# Shaping a minibinder against a HIT domain-containing protein

The target was a HIT domain-containing protein from the Patescibacteria group, with this sequence: MKGNEGHPLVVPIKHFENLYELPDEYGHRIFEVSKKAAIAMKEARQCDGVTVLQNNEPAGDQHAFHYHLHLVPRFVGDHFSEELWKAQKSNPEDRVDYALALRSKLSA

The starting design was an 81-residue minibinder: GDVILIFFYKNNNLKAYDEDGKVLFANNPGEKSDKVVSGKFSIKEEDEEELEVSEEAFEELPEELREFILEIAEYIAEFFQ

Modelled complex:
């Protein structure tokens, strides 16, 4: 099966609900493991790419409230992105306003 | 370490690794809470010896992590099937 079967989750053993609660040192460790796992997955699955997903809160599609990062093997034509991105289209002016608001918060 | 990798498969099978790629446990997490290993794992699989060690490792995990694994297995099976 060449679909998304057997995709890894990278998970801390200790409970942290989401990105906001994850201590920085765990985030560093998770990122390091994710890089190694993604490279190994590309070799093992011969996938064309990797999608990294980490969801926060129900509106962000989080369904289990223990931090987990998905490494999803991707194949040309697998339609995964179409379902993920169908709600991404927005008014260009809305995106500009968001960018400005975000920049001001990061600058503060 | 304090981080594990969990792979989920179609038949509610999973395999967990530490960050160095060593197998920690493998099981059907959807059946674990209901005597999920009611029969022993088949030893005819190529990596069955690693699977037989896995039940003890799963039970040694913190309760919240065990609950997460069982919960997420259901969502992943539905999403990726």
């Amino acid at each position: 099966m060449k679909g998304n079967e057997g995709h890894p989750l990278v998970v801390p053993i200790k409970h942290f609900e989401n990105l906001y609660e994850l201590p920085d040192e765990y985030g560093h460790r998770i990122f390091e493991v994710s890089k190694k796992a993604a490279i190994a997955m590309k070799e093992a699955r011969q996938c064309d790419g990797v999608t990294v997903l980490q969801n926060n809160e129900p509106a962000g599609d989080q369904h289990a409230f223990h931090y987990h990062l998905h490494l999803v093997p991707r194949f040309v034509g697998d339609h995964f992105s179409e379902e993920l991105w169908k709600a991404q289209k927005s008014n260009p002016e809305d995106r500009v306003d968001y960018a400005l608001a975000l920049r001001s918060k990061l600058s503060a | 370490g304090d981080v594990i990798l969990i792979f989920f498969y179609k038949n509610n099978n999973l395999k967990a690794y530490d960050e160095d790629g060593k197998v920690l446990f493998a099981n059907n997490p959807g059946e674990k809470s209901d005597k999920v290993v009611s029969g022993k794992f088949s030893i005819k699989e190529e990596d069955e010896e690693e699977l037989e060690v896995s039940e003890e490792a799963f039970e040694e995990l913190p309760e919240e992590l065990r609950e997460f694994i069982l919960e997420i297995a259901e969502y992943i099976a539905e999403f990726f099937q």

The site centred on an exposed target strand running from Gly6 to Pro12. The binder's first strand paired with it through backbone hydrogen bonds, extending the sheet. On one side lay a target helix bearing Arg29, Ile30, Val33 and Ala37. On the other, the binder's second helix reached the target's His63, Ala64, His66 and His68.

All structures and binding effects described here are model predictions, not experimental findings. Each mutant was made from the running best and compared with it. Changes always refer to binder residues.

## The paired strand and the second helix

The first mutant combined Leu5Phe, Leu65Ile and Phe68Tyr. Leu5 had rested against target Val10, Val33 and Ala37, Leu65 against target Ile13, and Phe68 against target Val11, Ala64, His66 and His68. The mutant was a far poorer predicted binder, with no reliable placement on the target. Larger side chains at 5 and 68 may have crowded the interface, but no single change could be blamed.

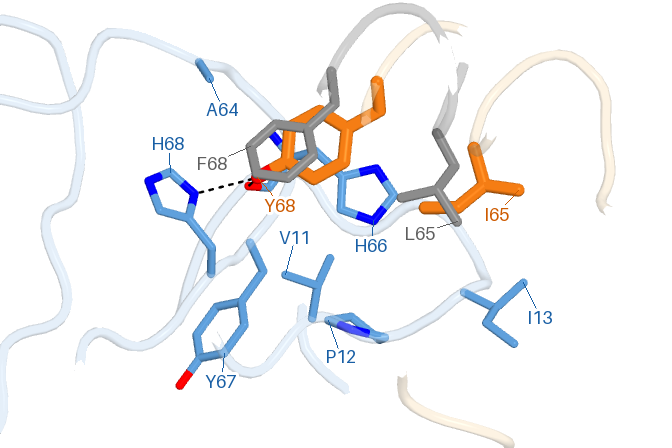
Phe68Tyr and Leu65Ile near target Val11, Ile13, His66 and His68, with old side chains in gray, new ones in orange and target residues in blue. Dashes in these pictures mark polar contacts in a single prediction; the description keeps to bonds found in a majority of the models.

Ile6Tyr and Tyr75Leu came next. Ile6 had made a backbone hydrogen bond with target Leu9, and Tyr75 had touched target His63. This too was a far poorer predicted binder, and its position was uncertain. Isoleucine branches close to the backbone and suits strands, so a long aromatic replacement may have disturbed the pairing, although losing the ring at 75 could also have mattered.

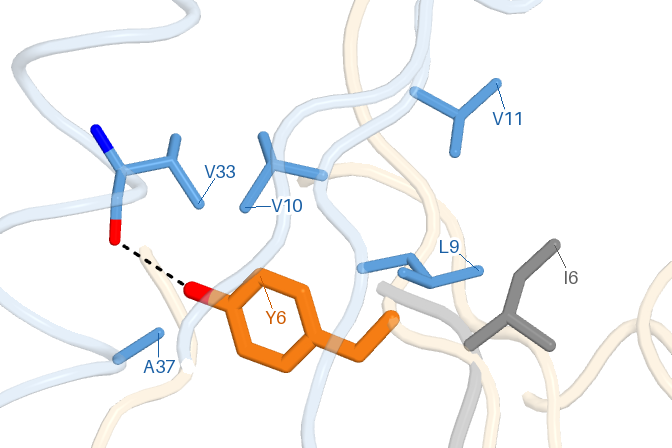
Ile6Tyr beside target Leu9, Val10 and Val11.

Another mutant carried Ile6Val, Phe7Leu and Glu71Lys. Ile6 had paired with target Leu9, while Phe7 and Glu71 had touched target Pro8 and Ala64, respectively. Predicted binding was about the same, and the starting design remained the running best. Val6 kept the backbone bond, Leu7 spread along target Gly6, His7 and Pro8, and Lys71 added a hydrogen bond to the target's His63 backbone. Valine shares isoleucine's branching, which probably helped preserve the strand.

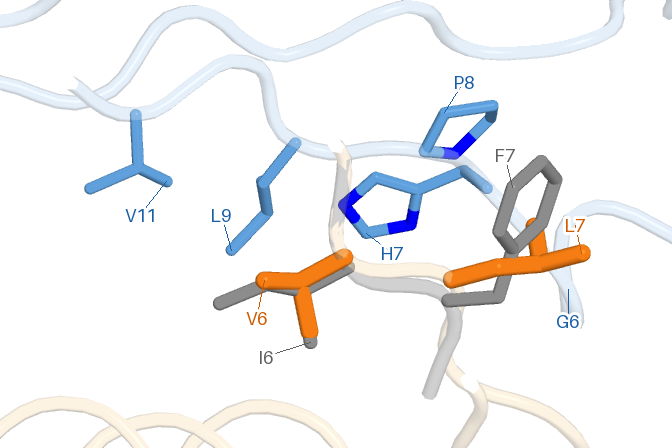
Ile6Val and Phe7Leu along target Gly6 to Leu9 and Val11.

Phe68Tyr was then paired with Tyr75Asn, altering the ring that lay against target Val11, Ala64, His66 and His68 and the one beside target His63. The result was a poorer predicted binder. Asn75 still reached His63, but Tyr68 kept only His66 of its former partners and now met target His15 and Phe65. The added hydroxyl may have been ill suited to the nonpolar surface around Val11.

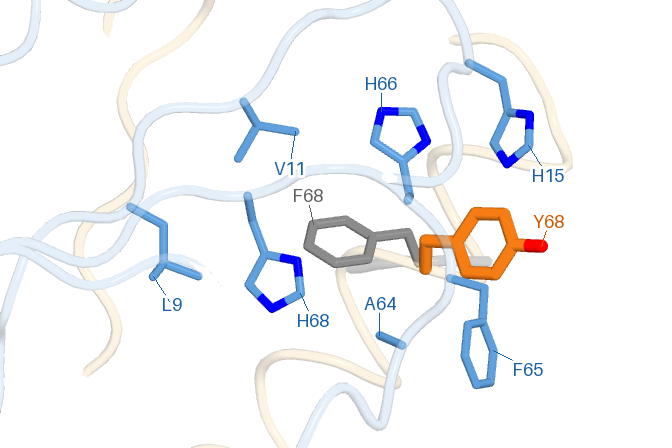
Phe68Tyr among target Val11, His15, Phe65, His66 and His68.

Ile4Arg and Phe8His both lay in the strand. Ile4 had paired with target Val11 and touched Ile13, while Phe8 had paired with target Gly6 and touched Leu9. A far poorer predicted binder resulted, for which no dependable complex was obtained. Both changes put polar groups against hydrocarbon side chains, plausibly costing the shedding of water without offering a bonding partner in return.

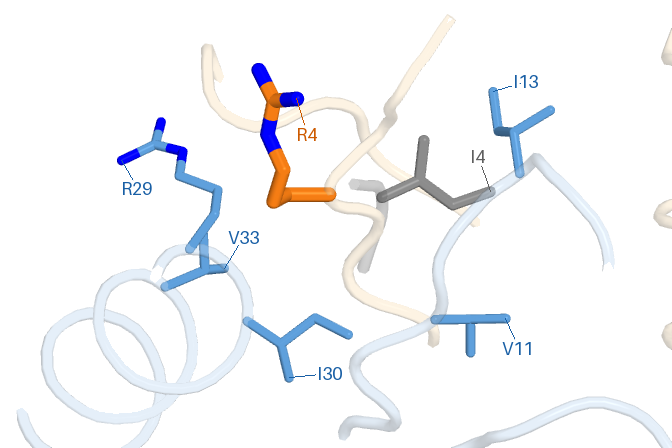
Ile4Arg near target Val11 and Ile13.

## Contacts with the target helix and histidine loop

Glu19Ser and Glu71Arg replaced two acidic residues. Glu19 had formed a salt bridge with target Arg29 and touched Val33, and Glu71 had lain against target Ala64. The mutant was neither a clearly better nor a clearly poorer predicted binder, and was not kept. Ser19 hydrogen-bonded to Arg29, and Arg71 to the target's His63 backbone. Either the salt bridge contributed little or the new bonds offset its loss.

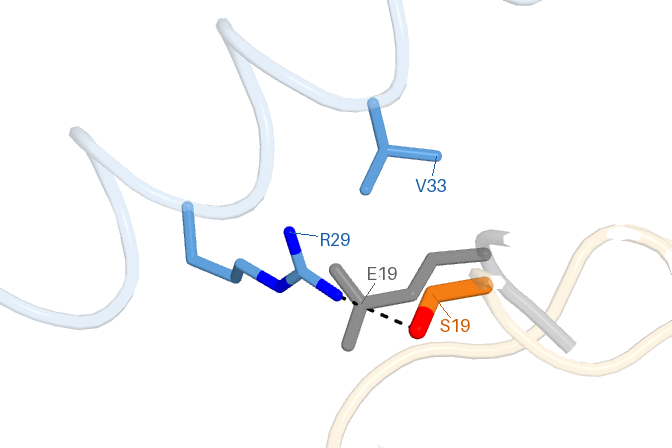
Glu19Ser beside target Arg29 and Val33.

Leu5Ile and Ile72Met exchanged one hydrophobic residue for another. Leu5 had touched target Val10, Val33 and Ala37, and Ile72 had touched target Leu9, Ala64 and His68. This mutant was a better predicted binder and became the running best. Ile5 retained only Val33, Met72 retained Leu9 and His68, and binder Glu64 newly reached target His66. The contacts do not readily explain the gain. Isoleucine's preference for strands or methionine's flexibility may have improved the fit.

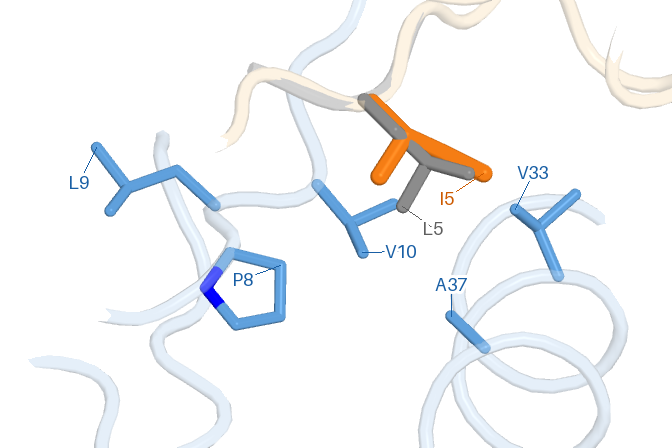
Leu5Ile near target Val10, Val33 and Ala37.

## The two ends of the paired strand

Phe7Asn, Glu45Asp and Phe80Tyr were added to that design. Phe7 had touched target Pro8, Glu45 had no lasting partner, and the binder's Phe80 had touched target Asn4. Together they gave a far better predicted binder, and all three were carried forward in the new running best.

Asn7 stayed against Pro8, and Asp45 met target Met1. Tyr80 lay along target Glu5, Gly6 and His7 and hydrogen-bonded to His7, while binder Ile5 gained contact with target Ala37. A ring able both to cover this stretch and to bond with it plausibly secured the end of the helix, though its effect was not separated from the others.

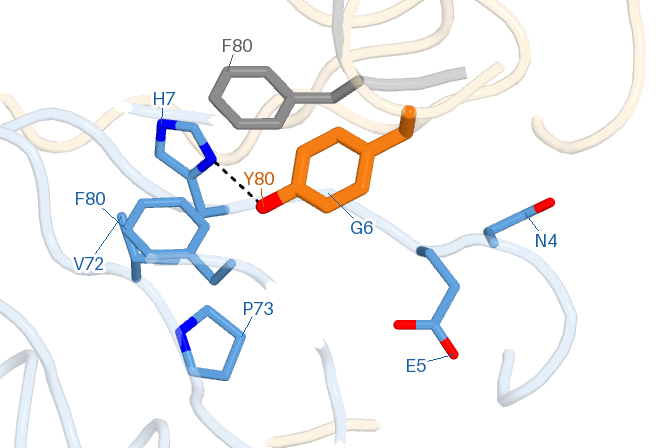
Phe80Tyr beside target Asn4, Glu5, Gly6 and His7.

At the strand's other end, Asp2Leu was combined with Asn28Asp and Ser33Pro. Asp2 had made a backbone hydrogen bond with target Ile13, and the other two had no persistent target contact. The mutant was a poorer predicted binder. Leu2 kept the bond and added contacts with target Glu25, Tyr26 and Arg29, but binder Ile5 left target Ala37 and binder Lys10 lost its backbone bond to target Glu5. Gains at one end may have strained the rest of the strand.

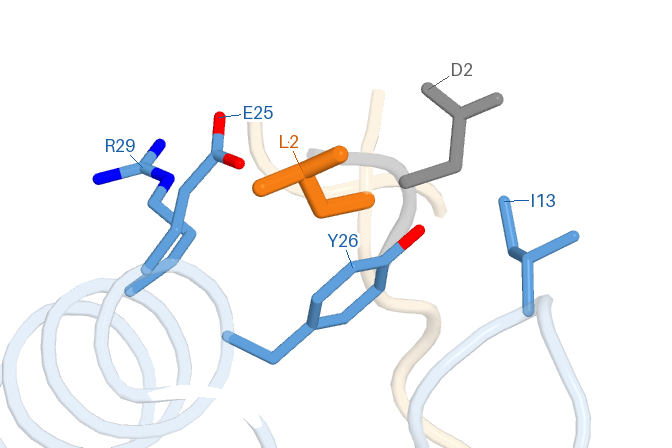
Asp2Leu beside target Ile13, Glu25, Tyr26 and Arg29.

Asp2Leu was also tried with Phe41Pro and Glu67Lys. Of the original residues, only Asp2 had engaged the target, at Ile13. Again the outcome was a poorer predicted binder than the running best. Leu2 found the same partners, while binder Ile5 lost target Ala37 and binder Glu64 lost target His66. Pro41 and Lys67 stayed clear of the target, though either might have affected the binder's fold.

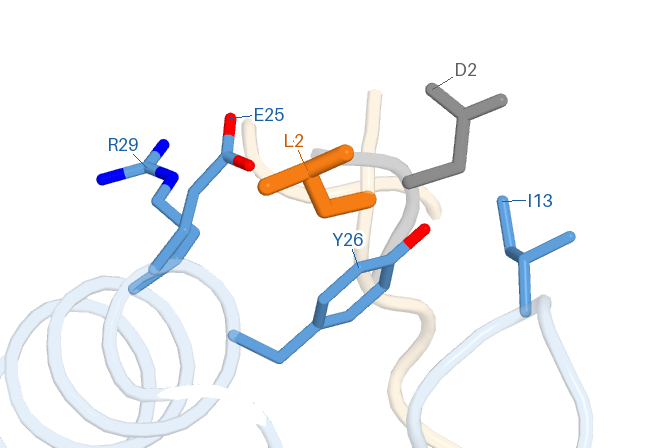
Asp2Leu with target Glu25, Tyr26, Arg29 and Ile13.

The next mutant carried Glu19Ser, Leu65Tyr and Tyr80Phe. Glu19 had bridged to target Arg29, Leu65 had touched target Ile13 and His66, and Tyr80 had bonded to target His7. It was a far poorer predicted binder, and it sat differently on the target. Ser19 hydrogen-bonded to Arg29, Tyr65 extended onto target Val11 and Pro12, and the binder's Phe80 only grazed His7. This was consistent with a useful hydroxyl at 80, although the bulk of Tyr65 could equally have displaced the binder.

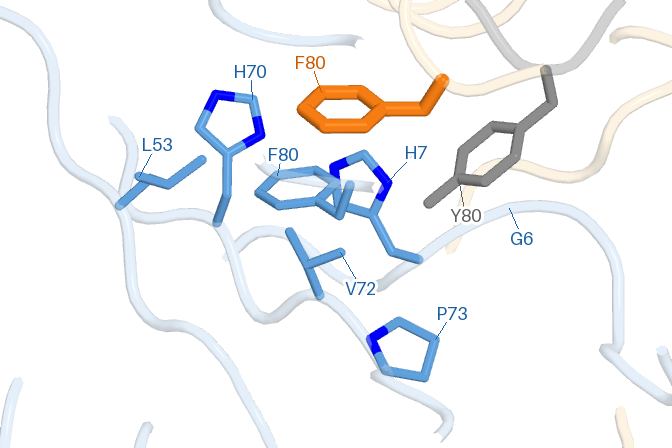
Tyr80Phe near target Gly6, His7, Val72 and Pro73.

Asp2Leu and Phe8Ile altered both ends of the strand. Asp2 had paired with target Ile13, while Phe8 now paired with target His7 and covered Leu9. These changes made a poorer predicted binder. Leu2 again reached target Glu25, Tyr26 and Arg29, but Ile8 merely brushed target Gly6 and His7, and binder Met72 lost target His68. Isoleucine may have lacked the ring's reach toward Leu9.

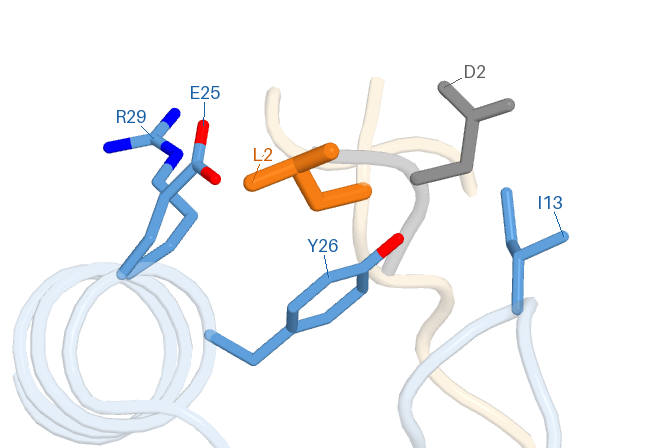
Asp2Leu next to target Ile13 and Glu25, Tyr26 and Arg29.

## The surface around target Leu9 and Val11

Tyr9Lys, Met72Gln and Phe79Leu changed residues that had touched, in turn, the target's Met1, its Leu9 and His68, and its Phe80. The mutant was a far poorer predicted binder. Lys9 and Gln72 made only glancing contacts, and Leu79 made none that persisted. Glutamine resembles methionine in length but is polar, so it probably suited Leu9 less well. The loss of the aromatic rings may have contributed too.

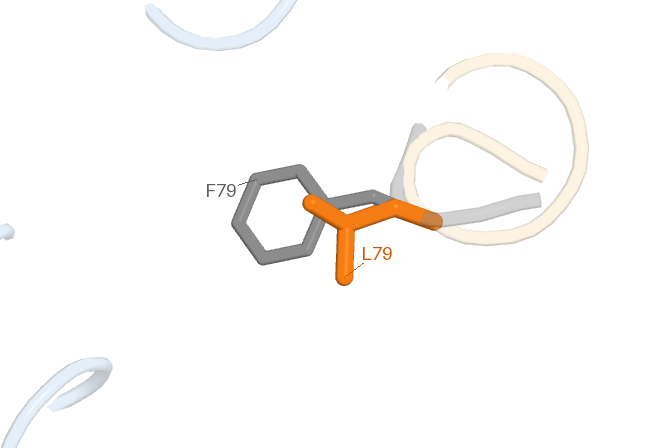
Phe79Leu, with the old binder laid onto the new pose and no target residue close enough to be drawn.

Ile4Glu, Ile6Met and Tyr75Ser replaced the isoleucines paired with target Val11 and Leu9 and the ring beside target His63. What emerged was a far poorer predicted binder that could not be placed with confidence. As with arginine earlier, a charge at position 4 faced nonpolar target Ile13. Removing both branched residues may also have loosened the strand.

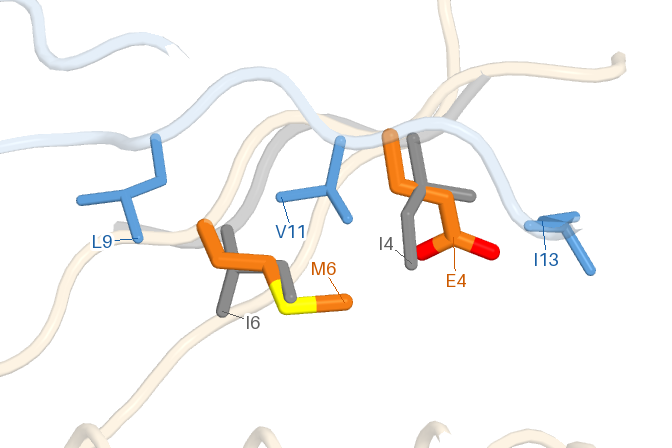
Ile4Glu and Ile6Met near target Leu9, Val11 and Ile13, with the mutant laid onto the earlier design's pose.

Asp45Met, Phe68Lys and Glu71Ala were tested together. Asp45 had touched target Met1, Phe68 had spanned target Leu9, Val11, Ala64, His66 and His68, and Glu71 had skimmed target His63. This combination was a far poorer predicted binder. Met45 lost hold of the target, Ala71 made only faint contact, and Lys68 touched just target Phe65 and His66. Like tyrosine before it, lysine left Val11, suggesting that this spot preferred a wholly nonpolar side chain.

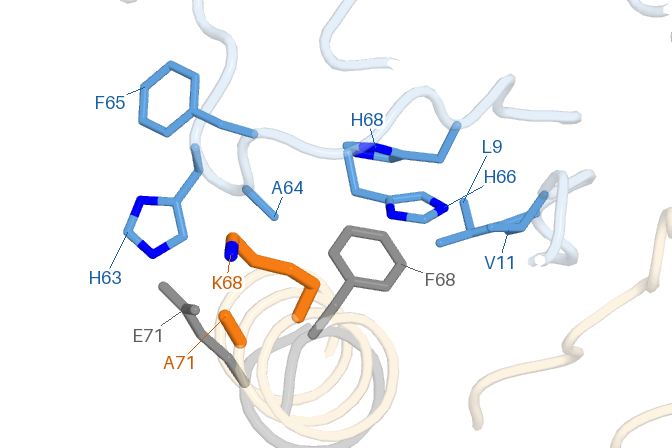
Phe68Lys and Glu71Ala near target Leu9, Val11, His63, Phe65 and His66.

## The binder's amino terminus and loops

Asp2Leu was paired with just Phe41Pro. Asp2 had bonded to the target's Ile13 backbone, and Phe41 had no regular partner. The pair gave a poorer predicted binder. Leu2 made its usual contacts and binder Val3 gained target Val10, Val11 and Pro12, but binder Ile5, Asn7 and Phe8 lost their links to target Ala37, Pro8 and His7, respectively. The strand appeared to have traded contacts at one end for those at the other.

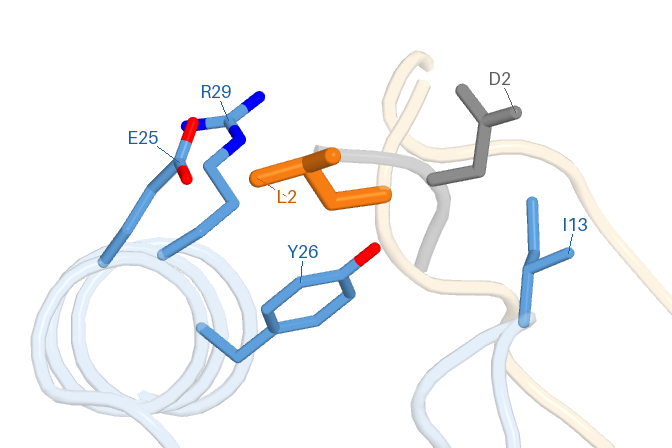
Asp2Leu near target Ile13, Glu25, Tyr26 and Arg29.

Asp2Leu with Ser33Pro likewise changed the partner of target Ile13 and a loop residue without lasting target contact. It was also a poorer predicted binder. Leu2 again met target Glu25, Tyr26 and Arg29, while the binder's Lys10 and Glu64 lost hydrogen bonds to target Glu5 and His66. Leu2 was never tested alone, but every mutant containing it fared worse and lost the contact between binder Ile5 and target Ala37, making it the likeliest common cause.

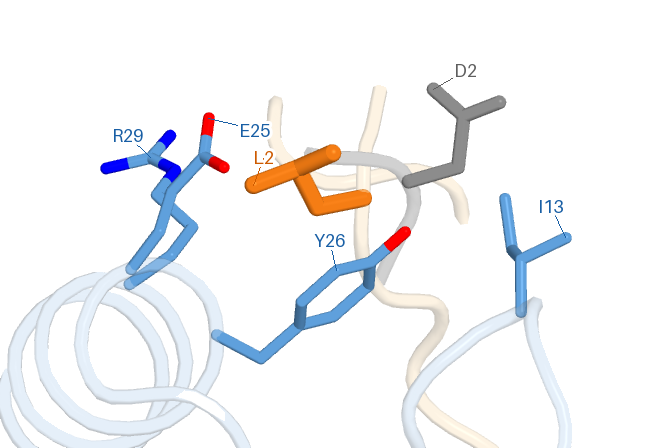
Asp2Leu alongside target Glu25, Tyr26, Arg29 and Ile13.

## The complete interface

The best design overall carried Leu5Ile, Phe7Asn, Glu45Asp, Ile72Met and Phe80Tyr. It was a far better predicted binder than the starting design, with a confidently modelled interface and this sequence: GDVIIINFYKNNNLKAYDEDGKVLFANNPGEKSDKVVSGKFSIKDEDEEELEVSEEAFEELPEELREFILEMAEYIAEFYQ

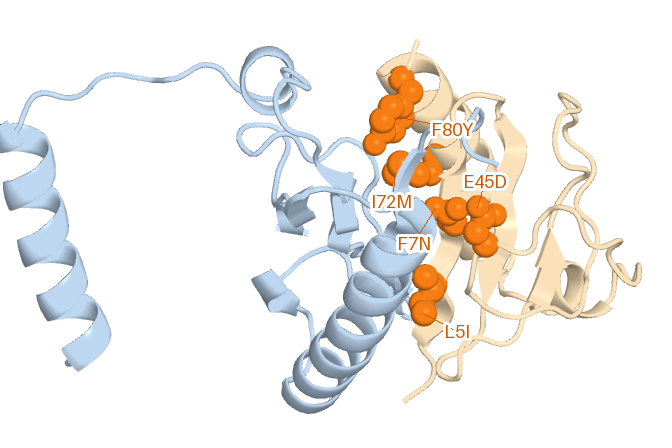
The whole final complex, with the target in pale blue, the binder in pale orange and side chains that differ from the start as orange spheres.

The predictions favored a binder strand whose residues 2, 4, 6, 8 and 10 paired with target Ile13, Val11, Leu9, His7 and Glu5. Branched hydrophobic residues suited binder positions 4 to 6, with Ile5 facing target Val33 and Ala37, and phenylalanine suited position 8. On the binder's helix, they favored Leu65, Phe68 and Met72 over the target's nonpolar strand residues and neighbouring histidines, aromatic rings at 75 and 79, and Tyr80 bonding to target His7. Binder positions 7, 19 and 71 appeared more tolerant.

Because changes came in groups, these preferences remain inferences. The predictions argued against charged or polar replacements at 4, 8, 68 and 72, aromatic bulk at 5, 6 and 65, and leucine in place of Asp2, whose added contacts came with losses elsewhere along the strand.